Antibody Mutations at the Surface of a Heavy Metal-Associated Protein

The surface this antibody Fv covers runs from a helix, through a loop, onto the neighbouring strands and amino terminus of its target, a heavy metal-associated protein from Bacteroidota. Every structure and binding outcome here is computed rather than measured.

Target sequence: MEKKFRFKTTLKCSGCVSKVTPFLNSLRDVTEWSVDLQHPDKVLTVMLKTGDTHSVKKAFENAGYKVEEFR

Starting design: VH: QVQLVQSGAEVKKPGASVKVSCKGSGYSIYYLFIHWVRQAPGQRLEWIGEILPRDGTTKYNQKFKGRVTLTVDISASTAYMELSSLRSEDTAVYYCARDNKQGGGRRFDIWGQGTLVTVSS VL: DVVMTQSPLSLPVTPGEPASISCRSSQSVENRYGRTYLNWYLQKPGQSPQLLIYGASNRASGVPDRFSGSGSGTDFTLKISRVEAEDVGVYYCMQALQEPWTFGQGTKVEIK

Predicted starting complex, target first:
């Protein structure tokens, strides 16, 4: 069952989003994602099939950025 | 310019196999799912399956499982669809398409030009 | 499989007039968060399909604002507020909630 997850990110601009884009698009567990750059925390919203948040964190780290899940 | 360019039309006999290529240019195919879709004359578009080039993993429409194989050659930036045990009802235009998950996944934002496969005796 | 049913299948139009295409699914294409996985594609004569609308109502990049999508659950509509000659072709809806992804039959829009 799909679940929605929200993360605070260290992204700063649309150029930063472009750097993480290839990594996020290649995650099979991710069905869709978006970044709200207008939010102070640059929030990532991700739909995950099985809740694999580890792969999301790894994708950001591969691009040189970090994420922290909202609780 | 981002595009997917497919191999040319094929004429095959029943029982044969066909392998259609789909070359990506203007972007790296490595990170984005490639889907395959076909349209027989007078019929609706029909999803065949998908492949993720990064790891070669596939998912197939069960209608085609056992007859279709999706592969990728990363170094050639090319995805392939092979359909075996061809029948006359497999006569169709076969498309490859790119999936983009940003802002609304499960949509095909770039399509290849299509490859006509004709199966006739 | 989720069955997608379009109507009409053929839609002759006069340039400058509005057009409306219906797409109905055999079961909901909306997830538990209210996200709708319903897309519209246009295949112009001699071309491959191109994305027009995703998520029922979001225009894809570069798509003119005369195209709009609406609907929820199982009943969806694509509208063209003023048809232009370049809008002729076959329009397809597609659901992407439940595999296999499935398409409608297509609606052929042509100038009469």
């Amino acid at each position: 069952m799909e679940k929605k997850f929200r993360f605070k990110t260290t992204l700063k601009c649309s150029g930063c989003v472009s750097k993480v884009t290839p990594f996020l698009n290649s995650l099979r567990d991710v069905t869709e994602w978006s970044v709200d750059l207008q939010h102070p925390d640059k929030v990532l919203t991700v739909m995950l099939k099985t809740g694999d948040t580890h792969s999301v964190k790894k994708a950001f780290e591969n691009a040189g950025y970090k994420v922290e899940e909202f609780r | 310019q981002v595009q997917l360019v497919q191999s040319g039309a094929e004429v095959k006999k029943p029982g044969a196999s066909v392998k259609v290529s789909c070359k990506g240019s203007g972007y790296s195919i490595y990170y984005l799912f490639i889907h395959w879709v076909r349209q027989a004359p007078g019929q609706r578009l029909e999803w065949i399956g998908e492949i993720l080039p990064r790891d070669g993993t596939t998912k197939y429409n069960q209608k085609f499982k056992g007859r279709v194989t999706l592969t990728v050659d990363i170094s050639a930036s090319t995805a392939y669809m092979e359909l075996s045990s061809l029948r006359s009802e497999d006569t169709a235009v076969y498309y490859c398409a790119r999936d983009n998950k940003q802002g609304g996944g499960r949509r095909f934002d770039i399509w290849g030009q299509g490859t006509l496969v004709t199966v006739s005796s | 499989d989720v069955v997608m049913t379009q109507s009409p299948l053929s839609l002759p139009v006069t340039p400058g007039e509005p057009a409306s295409i219906s797409c109905r699914s055999s079961q909901s294409v909306e997830n538990r968060y209210g996200r709708t996985y319903l897309n519209w594609y246009l295949q112009k004569p001699g071309q491959s399909p191109q994305l027009l609308i995703y998520g029922a109502s979001n225009r894809a990049s570069g798509v003119p604002d005369r195209f709009s999508g609406s609907g929820s659950g199982t009943d969806f509509t694509l509208k063209i507020s003023r048809v232009e000659a370049e809008d002729v072709g076959v329009y397809y809806c597609m659901q992407a909630l439940q595999e296999p992804w499935t398409f409608g039959q297509g609606t052929k829009v042509e100038i009469k």

Residues are numbered sequentially along each chain, not by an antibody scheme. Each candidate is made from, and compared with, the best design so far, called the parent.

1. Problem: Heavy-chain T57, in CDR-H2, hydrogen-bonds to target R28. Can you tell whether T to W at position 57 improves or worsens predicted binding? Solution: Neither; it looks neutral, and the parent stays. The tryptophan rests against R28, whose salt bridge moves from heavy-chain E50 to heavy-chain D55. The gains and losses appear to cancel.

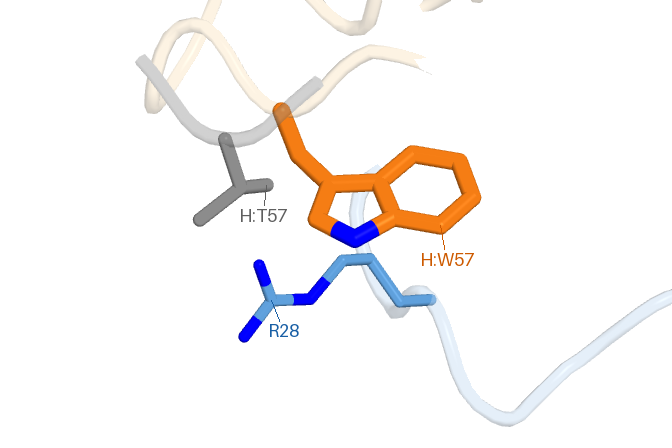
Heavy-chain T to W at position 57 beside target R28, with the old side chain gray, the new one orange and target residues blue. In every panel, a dashed line is a polar contact in that particular model; the text goes by what most predictions agree on, which may be fewer bonds.

2. Problem: Light-chain R35, in CDR-L1, forms a salt bridge with target E32. Does a candidate with R to N at position 35 outperform the parent? Solution: No, they are predicted to bind alike. Asparagine still reaches E32 with a hydrogen bond, so a neutral polar partner seems sufficient here. The parent keeps its arginine.

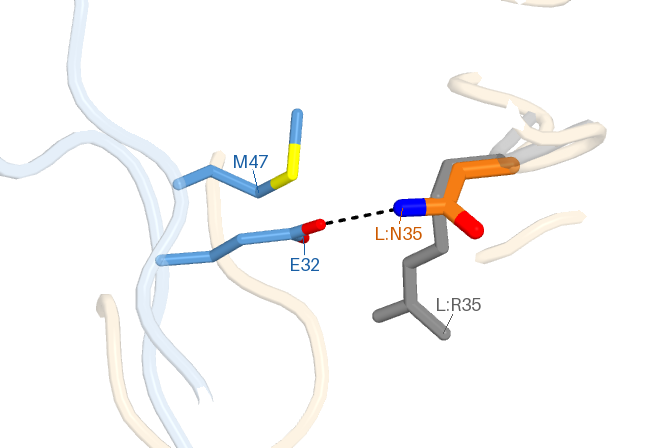
Light-chain R to N at position 35, with target E32 and M47.

3. Problem: Heavy-chain K101, in CDR-H3, lies against target N25, V30 and T31, hydrogen-bonds to the backbone of L27 and V30, and pairs backbone to backbone with W33. How does K to Q at position 101 change binding? Solution: It sharply erodes predicted binding, and no reliable pose emerges. Lysine's charged tip probably suits the backbone carbonyls where the target helix ends, a role the shorter, neutral glutamine would fill poorly.

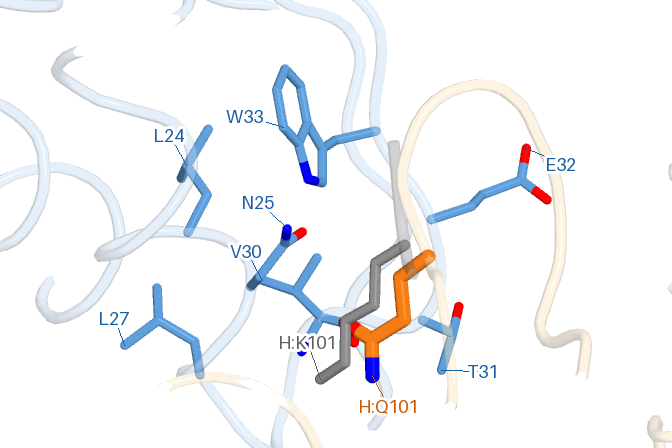
Heavy-chain K to Q at position 101, with target N25, L27, V30, T31 and W33.

4. Problem: Heavy-chain E50, in CDR-H2, makes a salt bridge with target R28. Does E to Y at position 50 improve or worsen predicted binding? Solution: It worsens it. Tyrosine finds no lasting contact with the target, and heavy-chain Y31, F33 and L52 lose contacts with target S26 or R28. Replacing the acid with a bulky ring likely removes a useful charge pair and unsettles its neighbours.

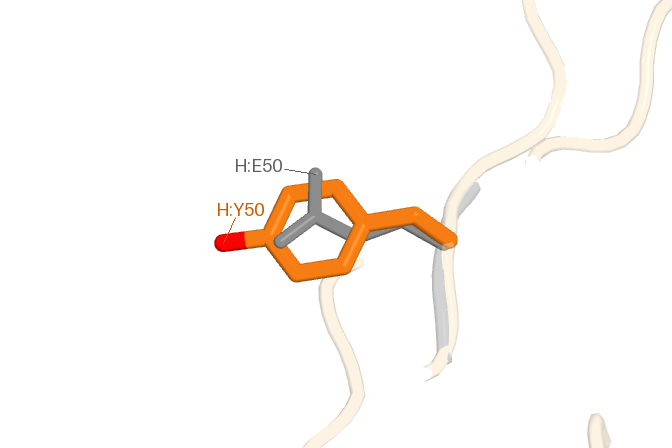
Heavy-chain E to Y at position 50, with the parent overlaid on the candidate's pose.

5. Problem: Light-chain Y37, in CDR-L1, touches and hydrogen-bonds to target E32. Does Y to R at position 37 outperform the parent? Solution: Yes, its predicted binding is far better, and it becomes the parent. Arginine forms salt bridges with target E2 and E32 and a hydrogen bond to T31. A long, positive side chain seems to satisfy both acids as tyrosine cannot, outweighing some lost heavy-chain contacts with target S26.

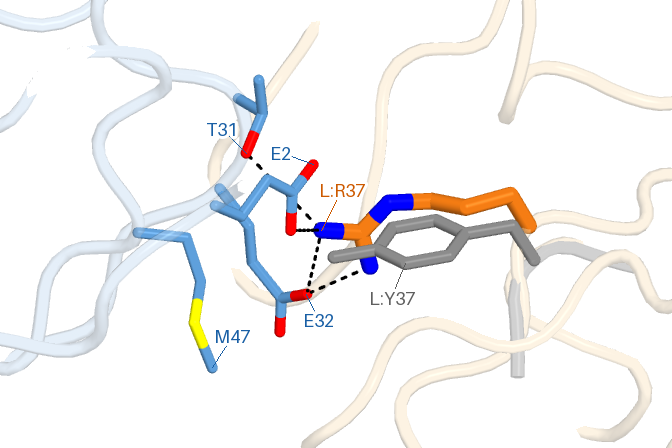
Light-chain Y to R at position 37, with target E2, T31, E32 and M47.

6. Problem: Heavy-chain R54, in CDR-H2, hydrogen-bonds to S26 on the target helix. Explain briefly how R to K at position 54 changes binding. Solution: It leaves predicted binding about as it is, and the parent stands. Lysine only grazes S26, which suggests that the arginine's hydrogen bond contributes little.

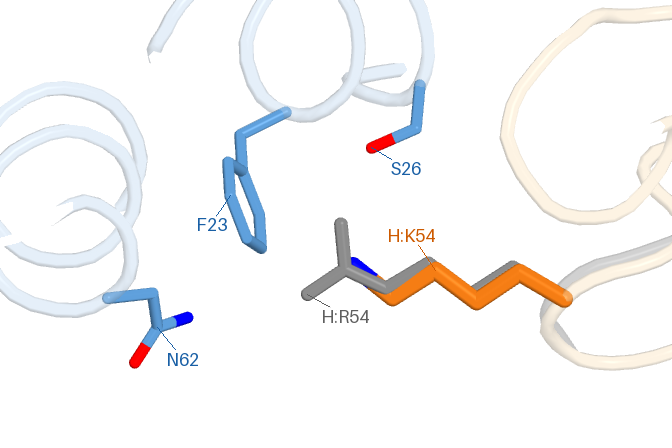
Heavy-chain R to K at position 54, with target F23, S26 and N62.

7. Problem: Heavy-chain L52, in CDR-H2, sits against target S26. Can you tell whether L to W at position 52 improves or worsens predicted binding? Solution: It worsens it greatly. The complex can no longer be placed with confidence, so the new contacts are unknown. The large indole may simply not fit so close to the end of the helix.

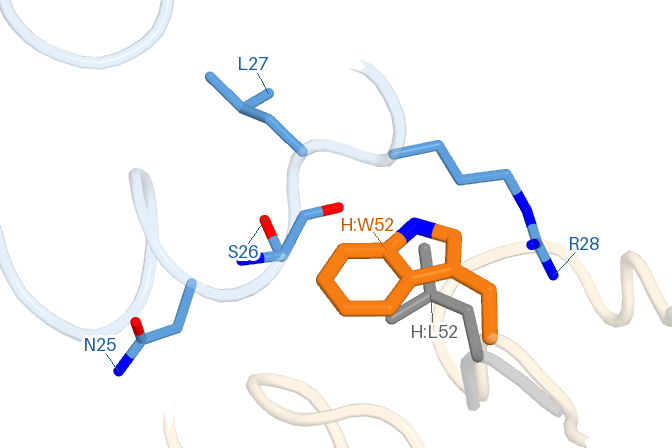
Heavy-chain L to W at position 52, overlaid on the parent's pose, with target N25, S26, L27 and R28.

8. Problem: Light-chain R32 hydrogen-bonds to the backbone of target E2, while light-chain R37 engages target E2, T31 and E32. Does R to Y at position 32, together with R to H at position 37, outperform the parent? Solution: No, it is predicted to bind far worse. The tyrosine leans on target M1, and the histidine only brushes E2 and T31. The lost salt bridges are a plausible cause, though this candidate alone cannot separate the mutations.

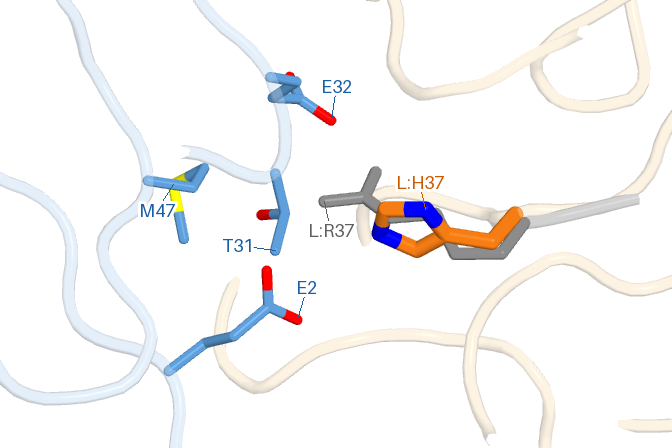
Light-chain R to H at position 37, with target E2, T31, E32 and M47.

9. Problem: Heavy-chain D99, in CDR-H3, has no consistent contact with the target. How does D to L at position 99 change binding? Solution: It boosts predicted binding and is carried forward. Leucine makes no steady contact either. Heavy-chain K101 gains a hydrogen bond to target N25 and heavy-chain R106 meets target T31, while CDR-H1 loses some packing on the helix. The contacts do not clearly explain the gain; an effect on loop shape is possible.

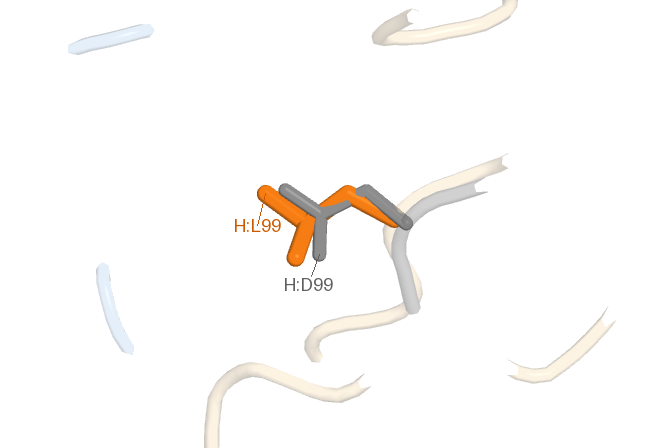
Heavy-chain D to L at position 99, with no target residue near enough to draw.

10. Problem: Heavy-chain T57 holds target R28 through backbone and side-chain hydrogen bonds. Does T to S at position 57 improve or worsen predicted binding? Solution: Neither, so threonine stays. Serine preserves the same bonds, and threonine's extra methyl group appears dispensable.

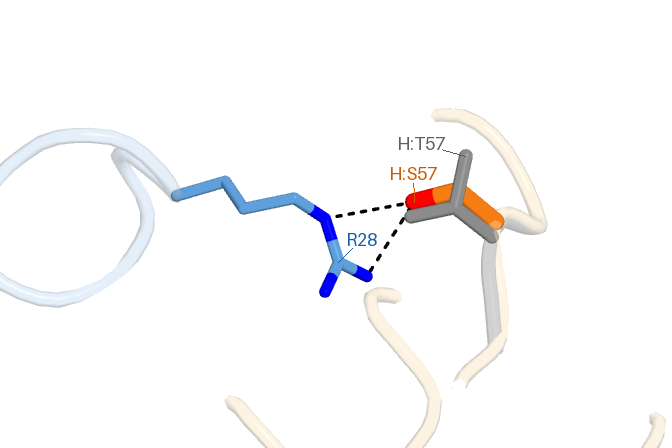
Heavy-chain T to S at position 57, with target R28.

11. Problem: Heavy-chain G103, in CDR-H3, pairs its backbone with that of target W33. Does G to K at position 103 outperform the parent? Solution: No, their modelled binding is alike, and glycine is retained. The pairing survives and lysine adds packing against target S34, suggesting that the backbone matters more here than the side chain.

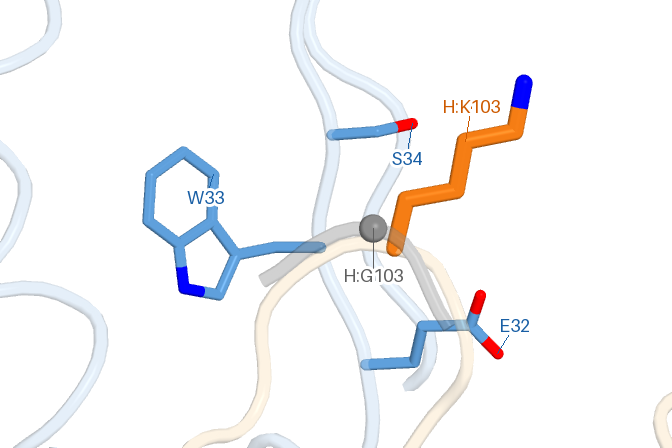
Heavy-chain G to K at position 103, with target E32, W33 and S34.

12. Problem: In CDR-H3, heavy-chain G105 skims target T31 and E32, and heavy-chain R106 rests on T31 near the similarly charged target K49. How do G to N at position 105 and R to N at position 106 change binding? Solution: Together they severely erode predicted binding. The asparagines scarcely reach E32 and T31, and light-chain R35 loses its packing with target M47. Losing glycine's flexibility, arginine's reach or both could be responsible.

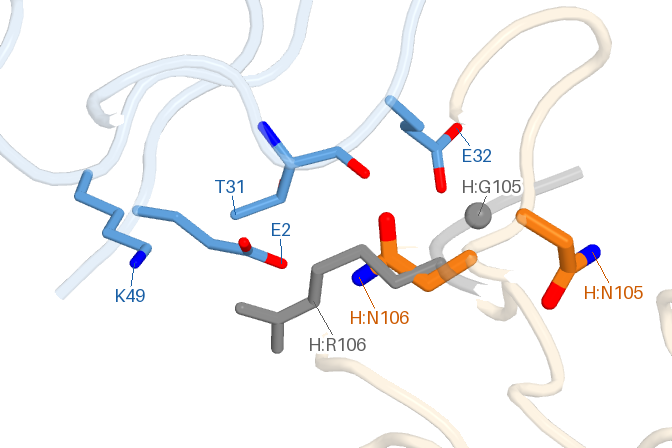
Heavy-chain G to N at position 105 and R to N at position 106, with target E2, T31, E32 and K49.

13. Problem: Heavy-chain K101 bonds to the backbone of target L27 and V30. Light-chain Y33 lies across target K3, K4 and M47 and bonds to the K4 backbone. Do K to H at position 101 and Y to D at position 33 improve or worsen predicted binding? Solution: They worsen it. Histidine stays in the site, bonding to target N25 and the backbone of L24 and V30, while aspartate keeps only the M47 contact. Either the loss of lysine's full charge or the missing tyrosine ring may account for the decline.

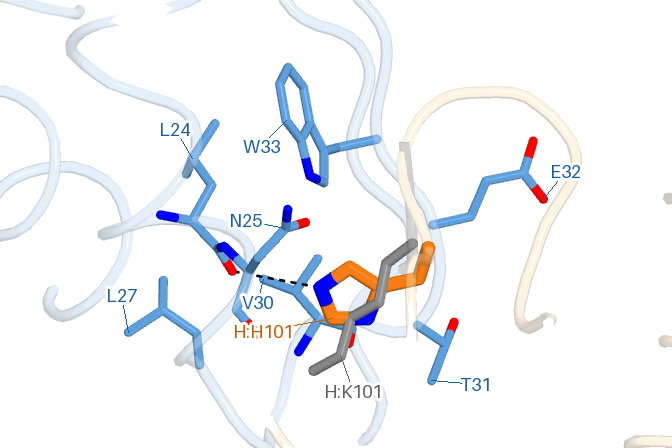
Heavy-chain K to H at position 101, with target L24, N25, L27, V30, T31 and W33.

14. Problem: Light-chain R32 touches target M1 and hydrogen-bonds to the E2 backbone. Does R to S at position 32 outperform the parent? Solution: No, they are expected to bind alike, and the parent is unchanged. Serine keeps the M1 contact without the hydrogen bond, which therefore seems to matter little.

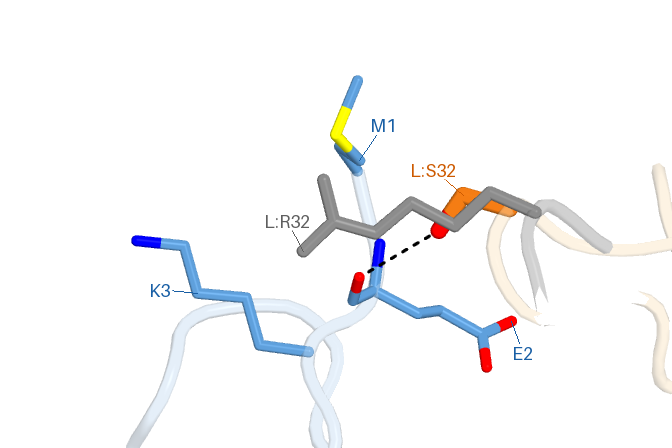
Light-chain R to S at position 32, with target M1, E2 and K3.

15. Problem: Heavy-chain R54 hydrogen-bonds to target S26, and heavy-chain K101 to target N25, L27, V30 and W33. Explain briefly how R to L at position 54 and K to E at position 101 change binding. Solution: They erode predicted binding drastically, leaving no trustworthy pose. An acid facing backbone carbonyls should be unfavorable, consistent with candidate 3, although the leucine may also contribute.

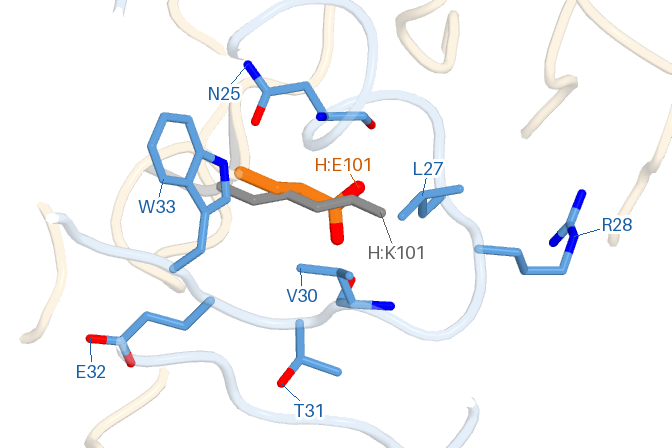
Heavy-chain K to E at position 101, overlaid on the parent's pose, with target N25, L27, V30, T31 and W33.

16. Problem: Light-chain R32 contacts target M1 and the backbone of E2. On its own, does R to Y at position 32 improve or worsen predicted binding? Solution: Neither; it looks neutral and is not kept. Like serine, tyrosine retains only the M1 contact. This points to the histidine at light-chain position 37 as the likely liability in candidate 8, although that had an earlier parent.

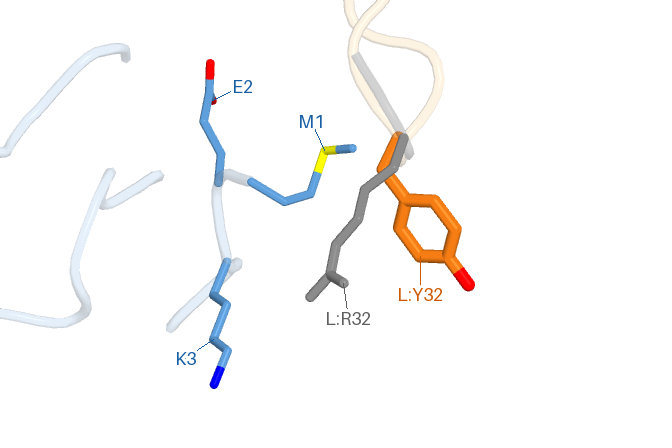
Light-chain R to Y at position 32, with target M1, E2 and K3.

17. Problem: Heavy-chain R54 hydrogen-bonds to target S26, and heavy-chain Q102, in CDR-H3, lies against target W33. Does R to K at position 54, with Q to R at position 102, outperform the parent? Solution: Yes, it is predicted to bind better, and both mutations are kept. The lysine touches and hydrogen-bonds to S26, while the new arginine extends along W33 to target V17. Since the lysine alone is neutral in candidate 6, on an earlier parent, the longer reach at position 102 is the likelier source of the gain.

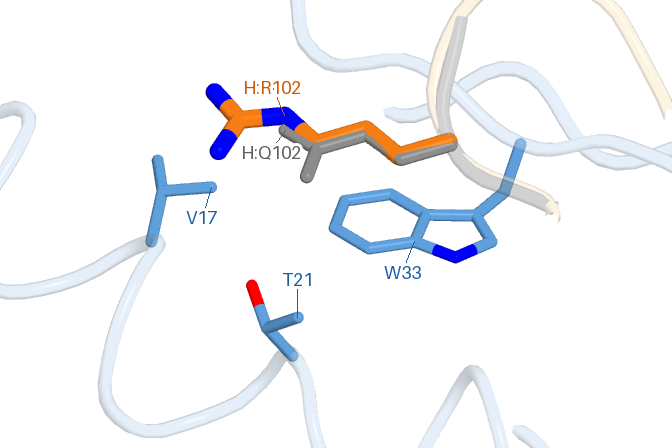
Heavy-chain Q to R at position 102, with target V17, T21 and W33.

18. Problem: Heavy-chain F33, in CDR-H1, covers target S26, L27 and R28. Light-chain R35 forms a salt bridge with target E32 and touches M47. How do F to I at position 33 and R to T at position 35 change binding? Solution: They erode predicted binding, so the parent stays. Isoleucine merely grazes target N25, while threonine touches and hydrogen-bonds to E32. Because candidate 2 tolerates losing that salt bridge, the missing aromatic ring is the stronger suspect, but neither mutation is tested alone.

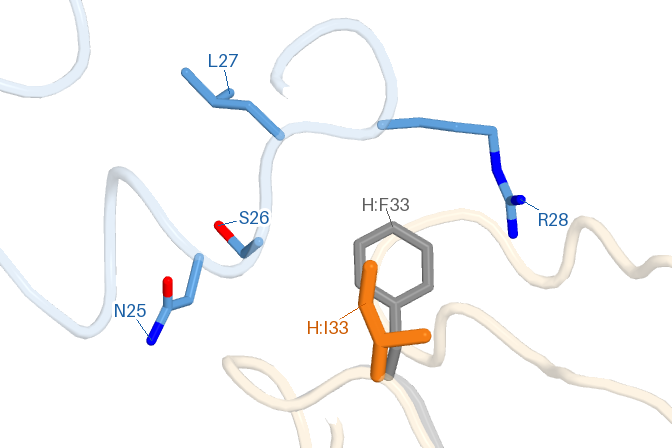
Heavy-chain F to I at position 33, with target N25, S26, L27 and R28.

The best design overall is candidate 17, with a confidently modelled interface and far better predicted binding than the start. It carries light-chain Y to R at position 37, plus heavy-chain R to K at position 54, D to L at position 99 and Q to R at position 102.

Final design: VH: QVQLVQSGAEVKKPGASVKVSCKGSGYSIYYLFIHWVRQAPGQRLEWIGEILPKDGTTKYNQKFKGRVTLTVDISASTAYMELSSLRSEDTAVYYCARLNKRGGGRRFDIWGQGTLVTVSS VL: DVVMTQSPLSLPVTPGEPASISCRSSQSVENRYGRTRLNWYLQKPGQSPQLLIYGASNRASGVPDRFSGSGSGTDFTLKISRVEAEDVGVYYCMQALQEPWTFGQGTKVEIK

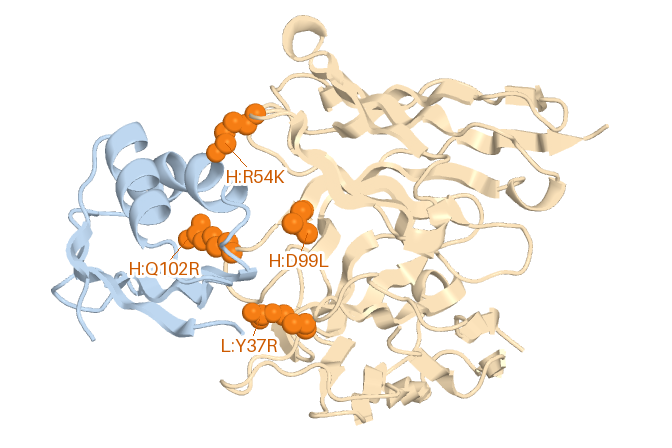
The whole final complex, with the target pale blue, the binder pale orange and side chains that differ from the start as orange spheres.

What does this target want from a binder? The predictions favor long, positive side chains at specific sites: lysine at heavy-chain 101 against the backbone of target L27 and V30, arginine at light-chain 37 between target E2 and E32, and probably arginine at heavy-chain 102 along target W33 and V17. Around target S26 and R28, they favor an acid at heavy-chain 50 and a modest hydrophobic side chain at heavy-chain 52. Away from direct contact, they prefer leucine to aspartate at heavy-chain 99. Paired mutations suggest, less firmly, keeping the aromatic ring at position 33 of each chain, along with heavy-chain G105 and R106.

Heavy-chain positions 54, 57 and 103 and light-chain positions 32 and 35 tolerate the single mutations tried. The predictions argue against replacing heavy-chain K101, placing bulky rings at heavy-chain 50 or 52, or giving up the arginine at light-chain 37.